The target is an Rrf2 family transcriptional regulator from Planctomycetales, and the sequence used here may cover just one domain of it. Its binding site is mostly helical, mixing exposed arginines with nonpolar and uncharged polar side chains.

Target sequence: MKLSRAALYGLHCLLQLAENDQQGPVPCRALAERGRMPERFLLQVLRTMVNADLLVSTRGVEGGYRLARPAAEITLLDLVEATEGKLTPEPPDVGNLSPAVSAQITAGLAEAVDAQRRCLAGVTMAELLAAEPEQADQHAVAG

Starting design, a 66-residue minibinder: SALEDYLEELVEEHGLDEDLLEEMRRIIRRMRRGEPDEEDEEIFAFFMRKLSSRERRRFMRLLAEQ

Structure prediction before any mutation:
């Protein structure tokens, strides 16, 4: 499985917001600048995450985005499904398979998707943040 | 148009943001008139990822019918 660019950008935003949760809402432009992400595309990702209850937007001059729930309650599954769509099995799109064969393939795919969902649900933003090196003003190691 | 009607249906059915619907309308117009920019392509791919395989095929067929 490979995370889309939208999922990677969304992940970066969730970690930025988790790191600075006490500092109030962060506008899209600031998230985009820190992550070196295209602002117009990121706005669509952020809006999608608001609709999925991962973020809350605040209107006005001091507005922006915050986590909707604690970082310990936001999972990698939540992010993937918000940005890439619900993980569901897709039935085979081959018209020459019998209904019985198609049903068995679909059942197998459903089991694989269920396992994938369980694995992704086991990874929280809090765990990912705890794995990062100390504070943002440290220099990145070359190479 | 049939494409615009289907786009609205997909946005509603998947509970997608109204702003994304407006972005997709603008992107489709740019695609018909010339070159979409790189961000247009990213947003288009983002929208398409939310669809099922059947929905993508139908959407692409309607898009091509211009």

The binder's third helix lies across target F41 and Q44, while its second helix reaches target R40 and R47. All structures and outcomes below are predictions from a structural model, plausible but untested by experiment. Each mutant carries one replacement in the binder and is compared with the current lead, which at first is the starting design.

Problem: In the binder's second helix, what is the effect of E to I at position 23?

Solution: Predicted binding is much weaker, and the mutant is dropped. E23 forms a salt bridge with target R40, which isoleucine cannot do. The model no longer places the binder with confidence, suggesting that this charge pair helps anchor it.

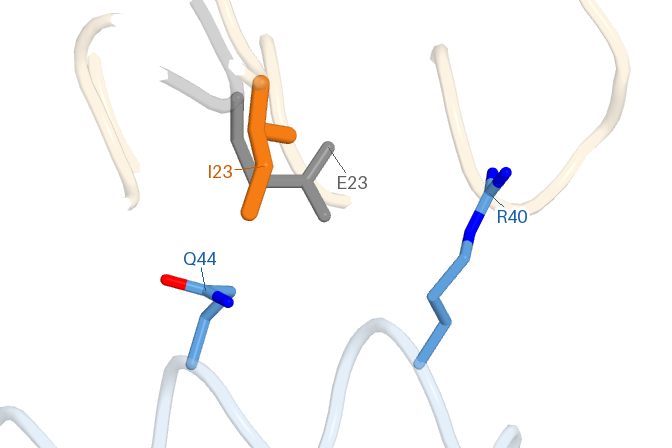
E to I at position 23 near target R40 and Q44, with the old side chain in gray, the new one in orange and target residues in blue. Each close-up shows one of several predicted models, with close polar atoms joined by dashes; the text follows the consensus of the predictions, so the two can differ.

Problem: How does R to N at position 49, in the third helix, affect the design?

Solution: Predicted binding is essentially unchanged, so the current lead stays. R49 rests against target S4 and E84, whereas the shorter asparagine only grazes E84. These contacts appear to contribute little.

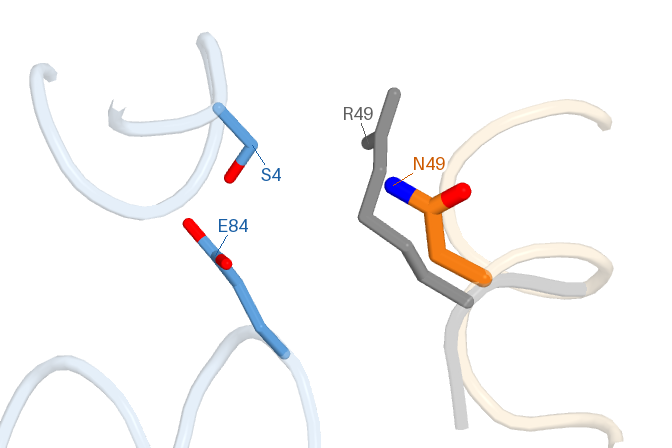
R to N at position 49, with target S4 and E84.

Problem: What follows from R to D at position 30, in the second helix?

Solution: The replacement is predicted to weaken binding and is not kept. R30 sits near target R40, another positive charge, so an acid might seem a better partner. Yet the mutant has no reliable docked arrangement, and the interface contacts do not explain why.

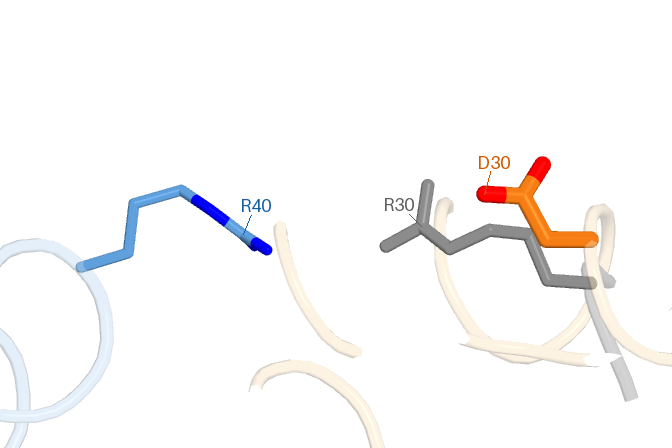
R to D at position 30, with target R40.

Problem: What about R to L at position 30?

Solution: This is predicted to be deleterious, and R30 stays. Leucine makes no lasting target contact. Elsewhere, binder E39 gains a salt bridge with target R40, but binder R26 brings its positive charge near that arginine, and binder D19 loses a hydrogen bond to target Q44. Since both acidic and nonpolar replacements fare worse, R30 may help maintain the binder's own shape.

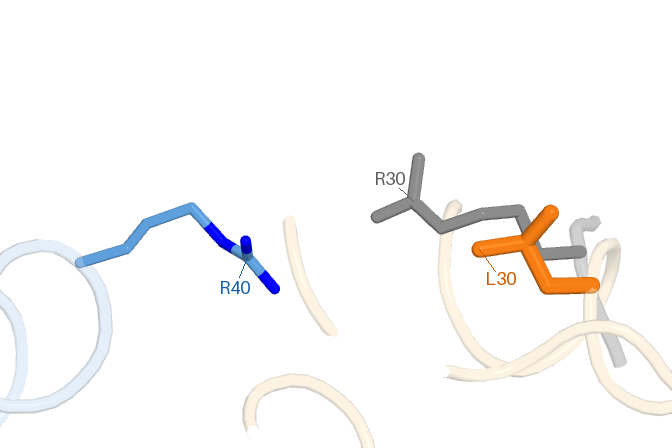
R to L at position 30, with target R40.

Problem: In the third helix, what does K to H at position 50 do?

Solution: Predicted binding is improved, and this mutant becomes the current lead. Histidine preserves the lysine's hydrogen bond to the backbone of target A82 and adds packing against T83 and G85. The backbone of binder L20 also gains a hydrogen bond to target Q44. A compact polar ring probably fits this surface more closely than a flexible chain.

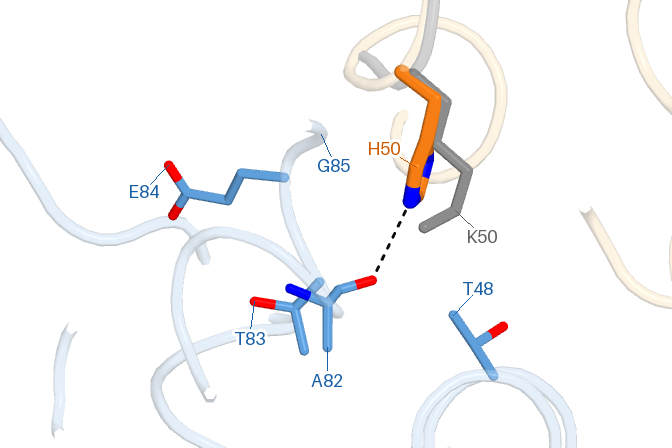
K to H at position 50, with target T48, A82, T83, E84 and G85.

Problem: How does the design respond to E to M at position 42, in the third helix?

Solution: The replacement is predicted to strengthen binding and is carried forward. E42 lies against target R5 and F41 and forms a salt bridge with R5. Methionine gives up that bridge, touches both residues still, and also reaches target P38. Binder D17 loses a salt bridge with target R47 as well. Nonpolar packing beside the proline and phenylalanine rings seems to outweigh these losses.

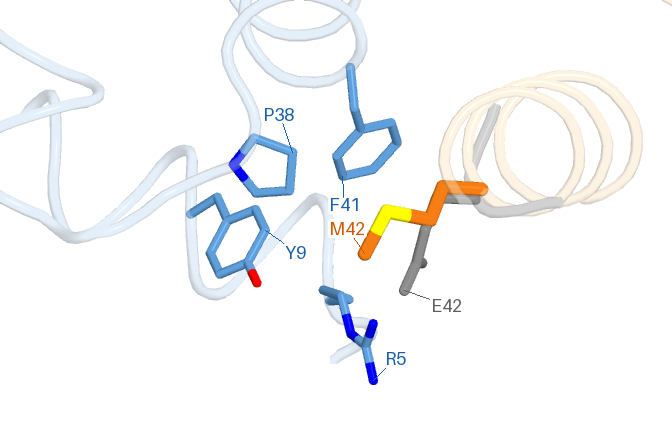
E to M at position 42, with target R5, Y9, P38 and F41.

Problem: What is expected from S to T at position 52, in the loop after the third helix?

Solution: It is predicted to be neutral and is not adopted. Serine and threonine both merely brush target E90, so the extra methyl group has little to work with.

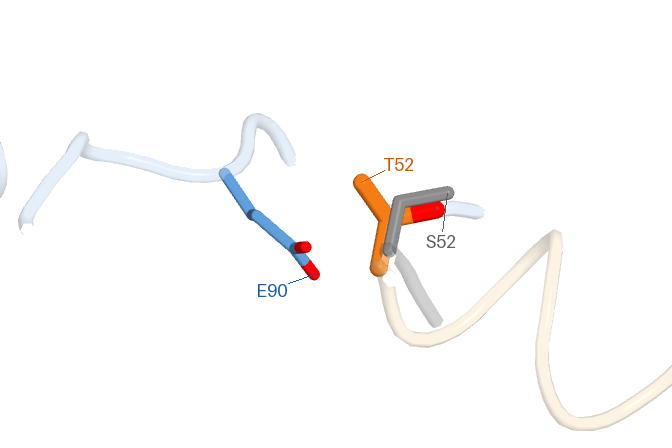
S to T at position 52, with target E90.

Problem: What happens with I to V at position 43, in the third helix?

Solution: Predicted binding is sharply reduced, and I43 is retained. Isoleucine fits against target R40, F41 and Q44. Valine, one carbon smaller, touches the last two but misses R40, and binder D17 loses contact with target R47. Nonpolar character alone is apparently insufficient here, since reach also matters.

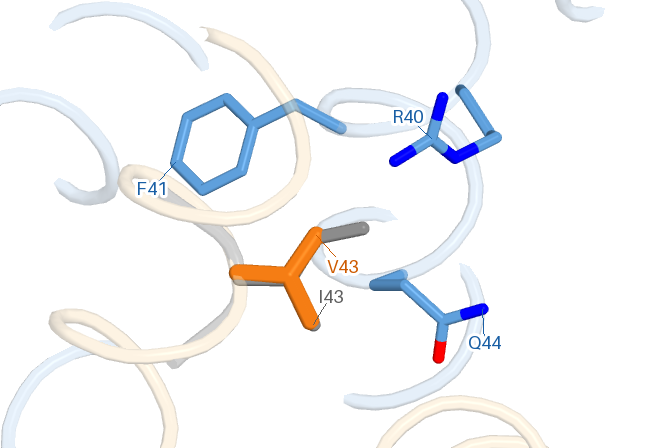
I to V at position 43, with target R40, F41 and Q44.

Problem: In the loop before the second helix, what does D to I at position 17 do?

Solution: Predicted binding stays about the same, as does the current lead. Aspartate touches target R47, while isoleucine touches both R47 and N51, and the backbone of binder G15 gains a hydrogen bond to N51. However, binder F46 loses contact with target V45, and binder S53 loses a backbone hydrogen bond to target E90. Gains and losses may cancel.

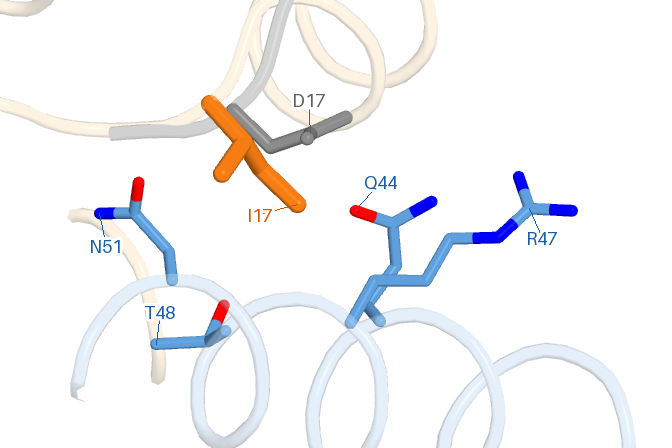
D to I at position 17, with target Q44, R47, T48 and N51.

Problem: And D to P at position 17?

Solution: Predicted binding is stronger, making this the current lead. Proline extends the aspartate's contact with target R47 to T48 and N51, and binder G15 again bonds to N51 through its backbone. Isoleucine produces that bond too, so it cannot be the whole explanation. Proline's rigid ring may settle the loop against the target without the losses seen with isoleucine.

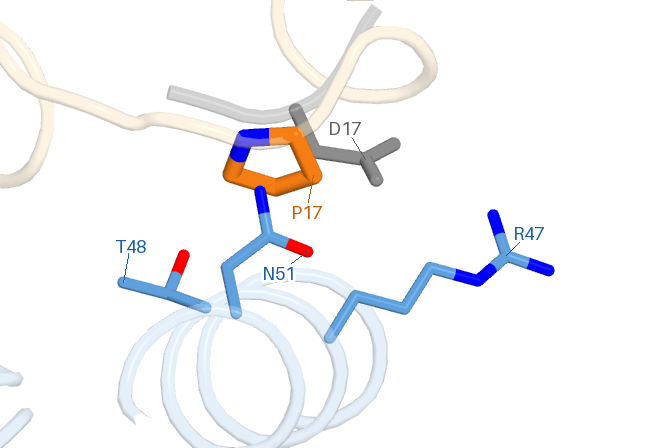
D to P at position 17, with target R47, T48 and N51.

Problem: In the binder's third helix, what is the effect of E to Q at position 39?

Solution: The replacement is predicted to be harmless but brings no gain, so E39 stays. Both side chains lie against target P38 and R40 and hydrogen-bond to the backbone of R40 and F41. An amide oxygen can accept such bonds, so a negative charge seems optional.

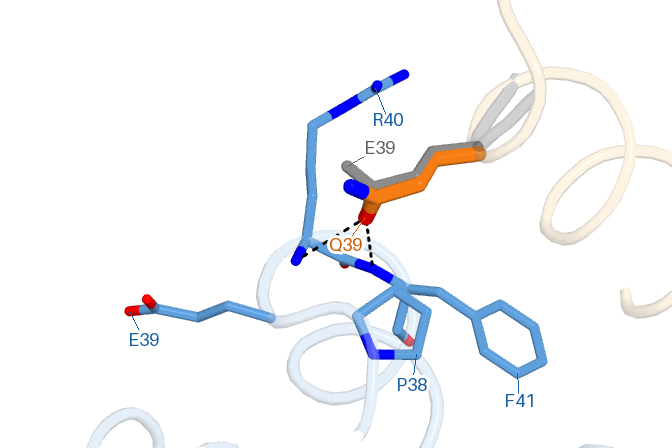
E to Q at binder position 39, with target P38, E39, R40 and F41.

Problem: How does F to V at position 46, in the third helix, fare?

Solution: It is predicted to be very harmful and is discarded. F46 nestles among target A6, F41, Q44, V45, T48 and T83. With valine, the model finds no convincing complex. The small side chain probably leaves much of this central pocket empty.

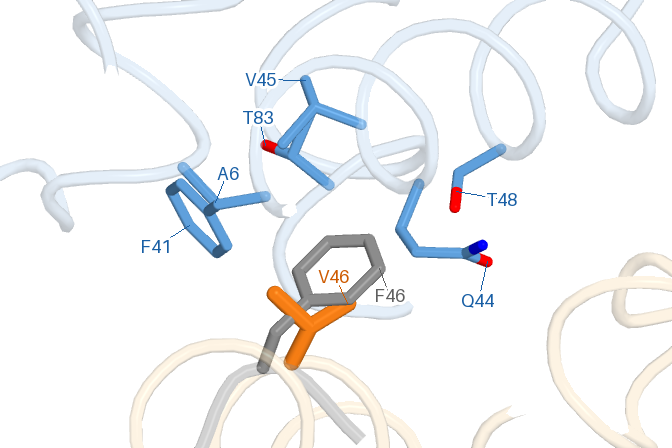
F to V at position 46, with target A6, F41, Q44, V45, T48 and T83.

Problem: What does I to D at position 43 do?

Solution: Predicted binding is far weaker, and the current lead stands. Isoleucine's packing against target R40, F41 and Q44 gives way to an uncertain placement of the whole binder. Like valine, aspartate is shorter, and it would also put a charge against an aromatic ring. The nearby arginine apparently cannot compensate.

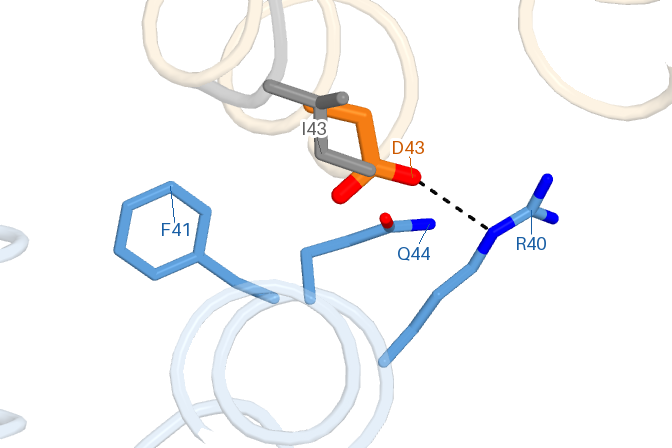
I to D at position 43, with target R40, F41 and Q44.

Problem: In the loop before the third helix, what follows from D to W at position 37?

Solution: Predicted binding is reduced, so D37 remains. Its salt bridge with target R40 is exchanged for a glancing tryptophan contact. The backbone of binder E38 gains a hydrogen bond to R40, but this seems a poor substitute for the charge pair.

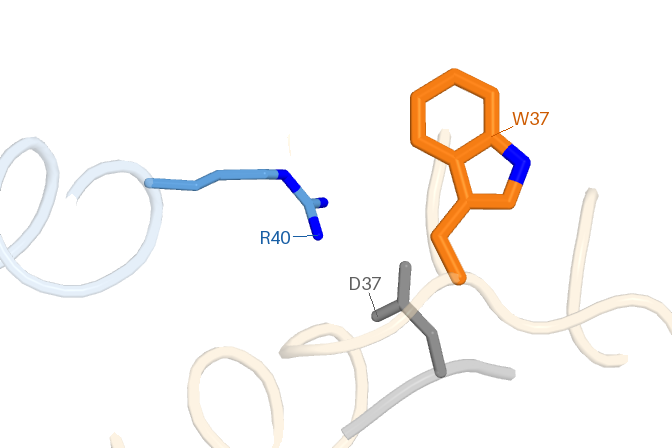
D to W at position 37, with target R40.

Problem: What is the effect of E to K at position 13, in the first helix?

Solution: The charge reversal is predicted to be neutral and is not carried forward. Neither side chain makes sustained contact with the target, which probably explains the indifference.

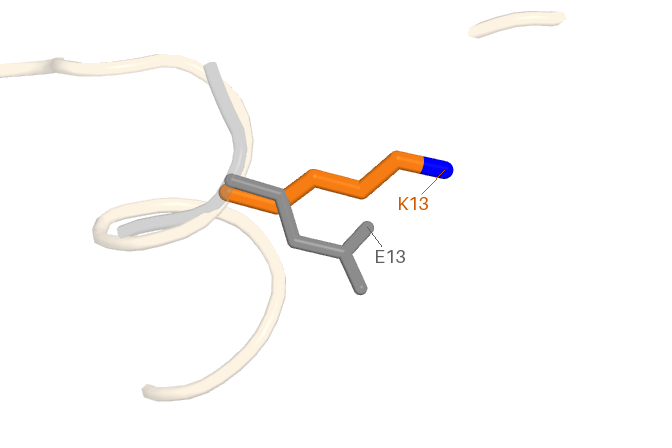
E to K at position 13, with no target residue close enough to be drawn.

Problem: How does R to K at position 49 affect the design?

Solution: Predicted binding is about unchanged, and R49 stays. Lysine keeps the contact with target E84 but loses the one with S4. Together with the asparagine mutant, this suggests a tolerant position at the edge of the site.

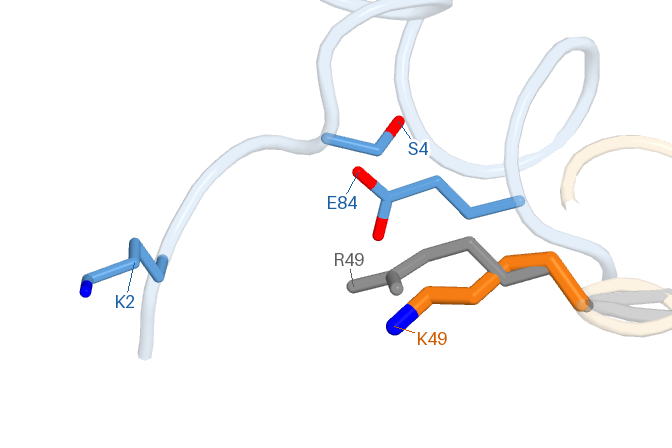
R to K at position 49, with target K2, S4 and E84.

Problem: In the second helix, what happens with D to S at position 19?

Solution: The replacement is predicted to be beneficial, and the mutant takes over as the current lead. D19 touches target R47 and forms a salt bridge with it. Serine keeps the contact and trades the bridge for hydrogen bonds to both Q44 and R47. A small hydroxyl, able to donate and accept hydrogen bonds, may suit this spot better than a charge.

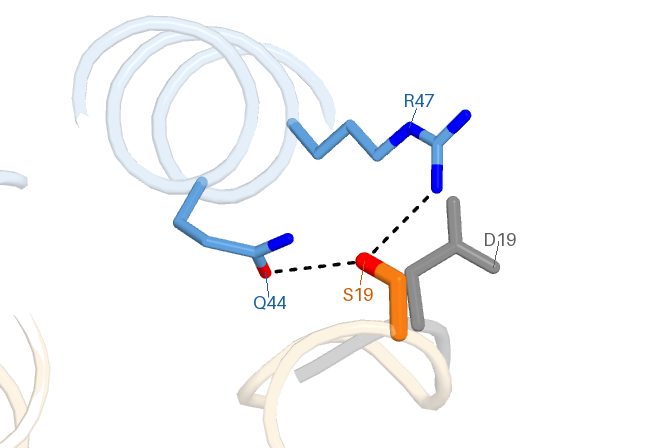
D to S at position 19, with target Q44 and R47.

Problem: What is expected from E to K at position 39 of the binder?

Solution: It is predicted to weaken binding greatly and is set aside. Glutamate touches target P38 and R40 and bonds to the backbone of R40 and F41, but the lysine mutant cannot be docked with confidence. Unlike glutamate or glutamine, lysine has no side-chain oxygen to accept those hydrogen bonds, and its charge probably repels R40.

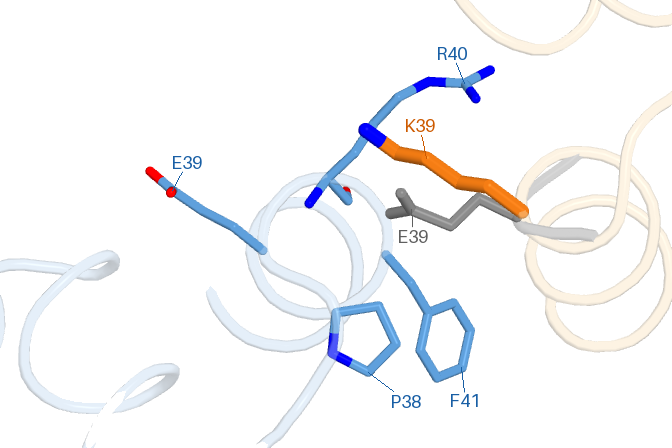
E to K at binder position 39, with the mutant laid onto the earlier design's pose beside target P38, E39, R40 and F41.

Problem: What does E to Y at position 23 do?

Solution: Predicted binding is much reduced, and E23 is kept. Tyrosine preserves the glutamate's current contact with target Q44 but loses the salt bridge to R40. Binder E39 picks up a bridge to that arginine, while binder I43 stops touching it. As with isoleucine, the missing acid at position 23 is the likely cause.

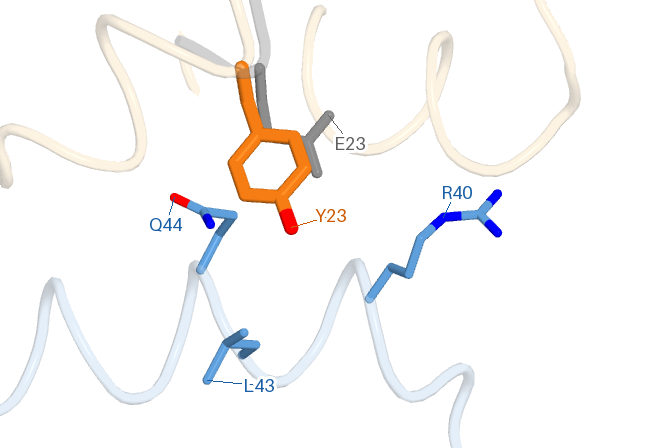
E to Y at position 23, with target R40, L43 and Q44.

The best design overall combines D to P at position 17, D to S at position 19, E to M at position 42 and K to H at position 50. Its interface is modelled with confidence, and its predicted binding is much stronger than that of the starting design.

Final sequence: SALEDYLEELVEEHGLPESLLEEMRRIIRRMRRGEPDEEDEMIFAFFMRHLSSRERRRFMRLLAEQ

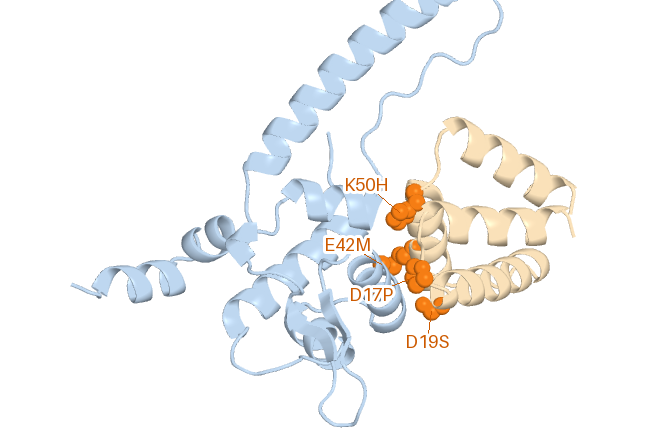
The whole final complex, with the target in pale blue, the binder in pale orange and the side chains that differ from the start as orange spheres.

For this target, the predictions favor a well-filled nonpolar core around target F41. The binder supplies it with a large aromatic ring at position 46, isoleucine at 43 and methionine at 42. Beside this core, target R40 is best met by acids at binder positions 23 and 37, with binder D40 adding another salt bridge. Binder position 39 calls for a hydrogen-bond acceptor, either glutamate or glutamine, facing the target backbone.

Around the rim, close fit appears to matter more than charge. The predictions favor proline at binder position 17 against target R47 and T48, serine at 19 bonding to target Q44 and R47, and histidine at 50 beside target A82 and T83. Binder positions 13, 49 and 52 tolerate the replacements tried. The changes to avoid are shrinking the side chains at 43 or 46, placing an acid at 43 or a positive charge at 39, and removing the acids at 23 or 37. Binder R30 is also best left in place, despite the like charge nearby.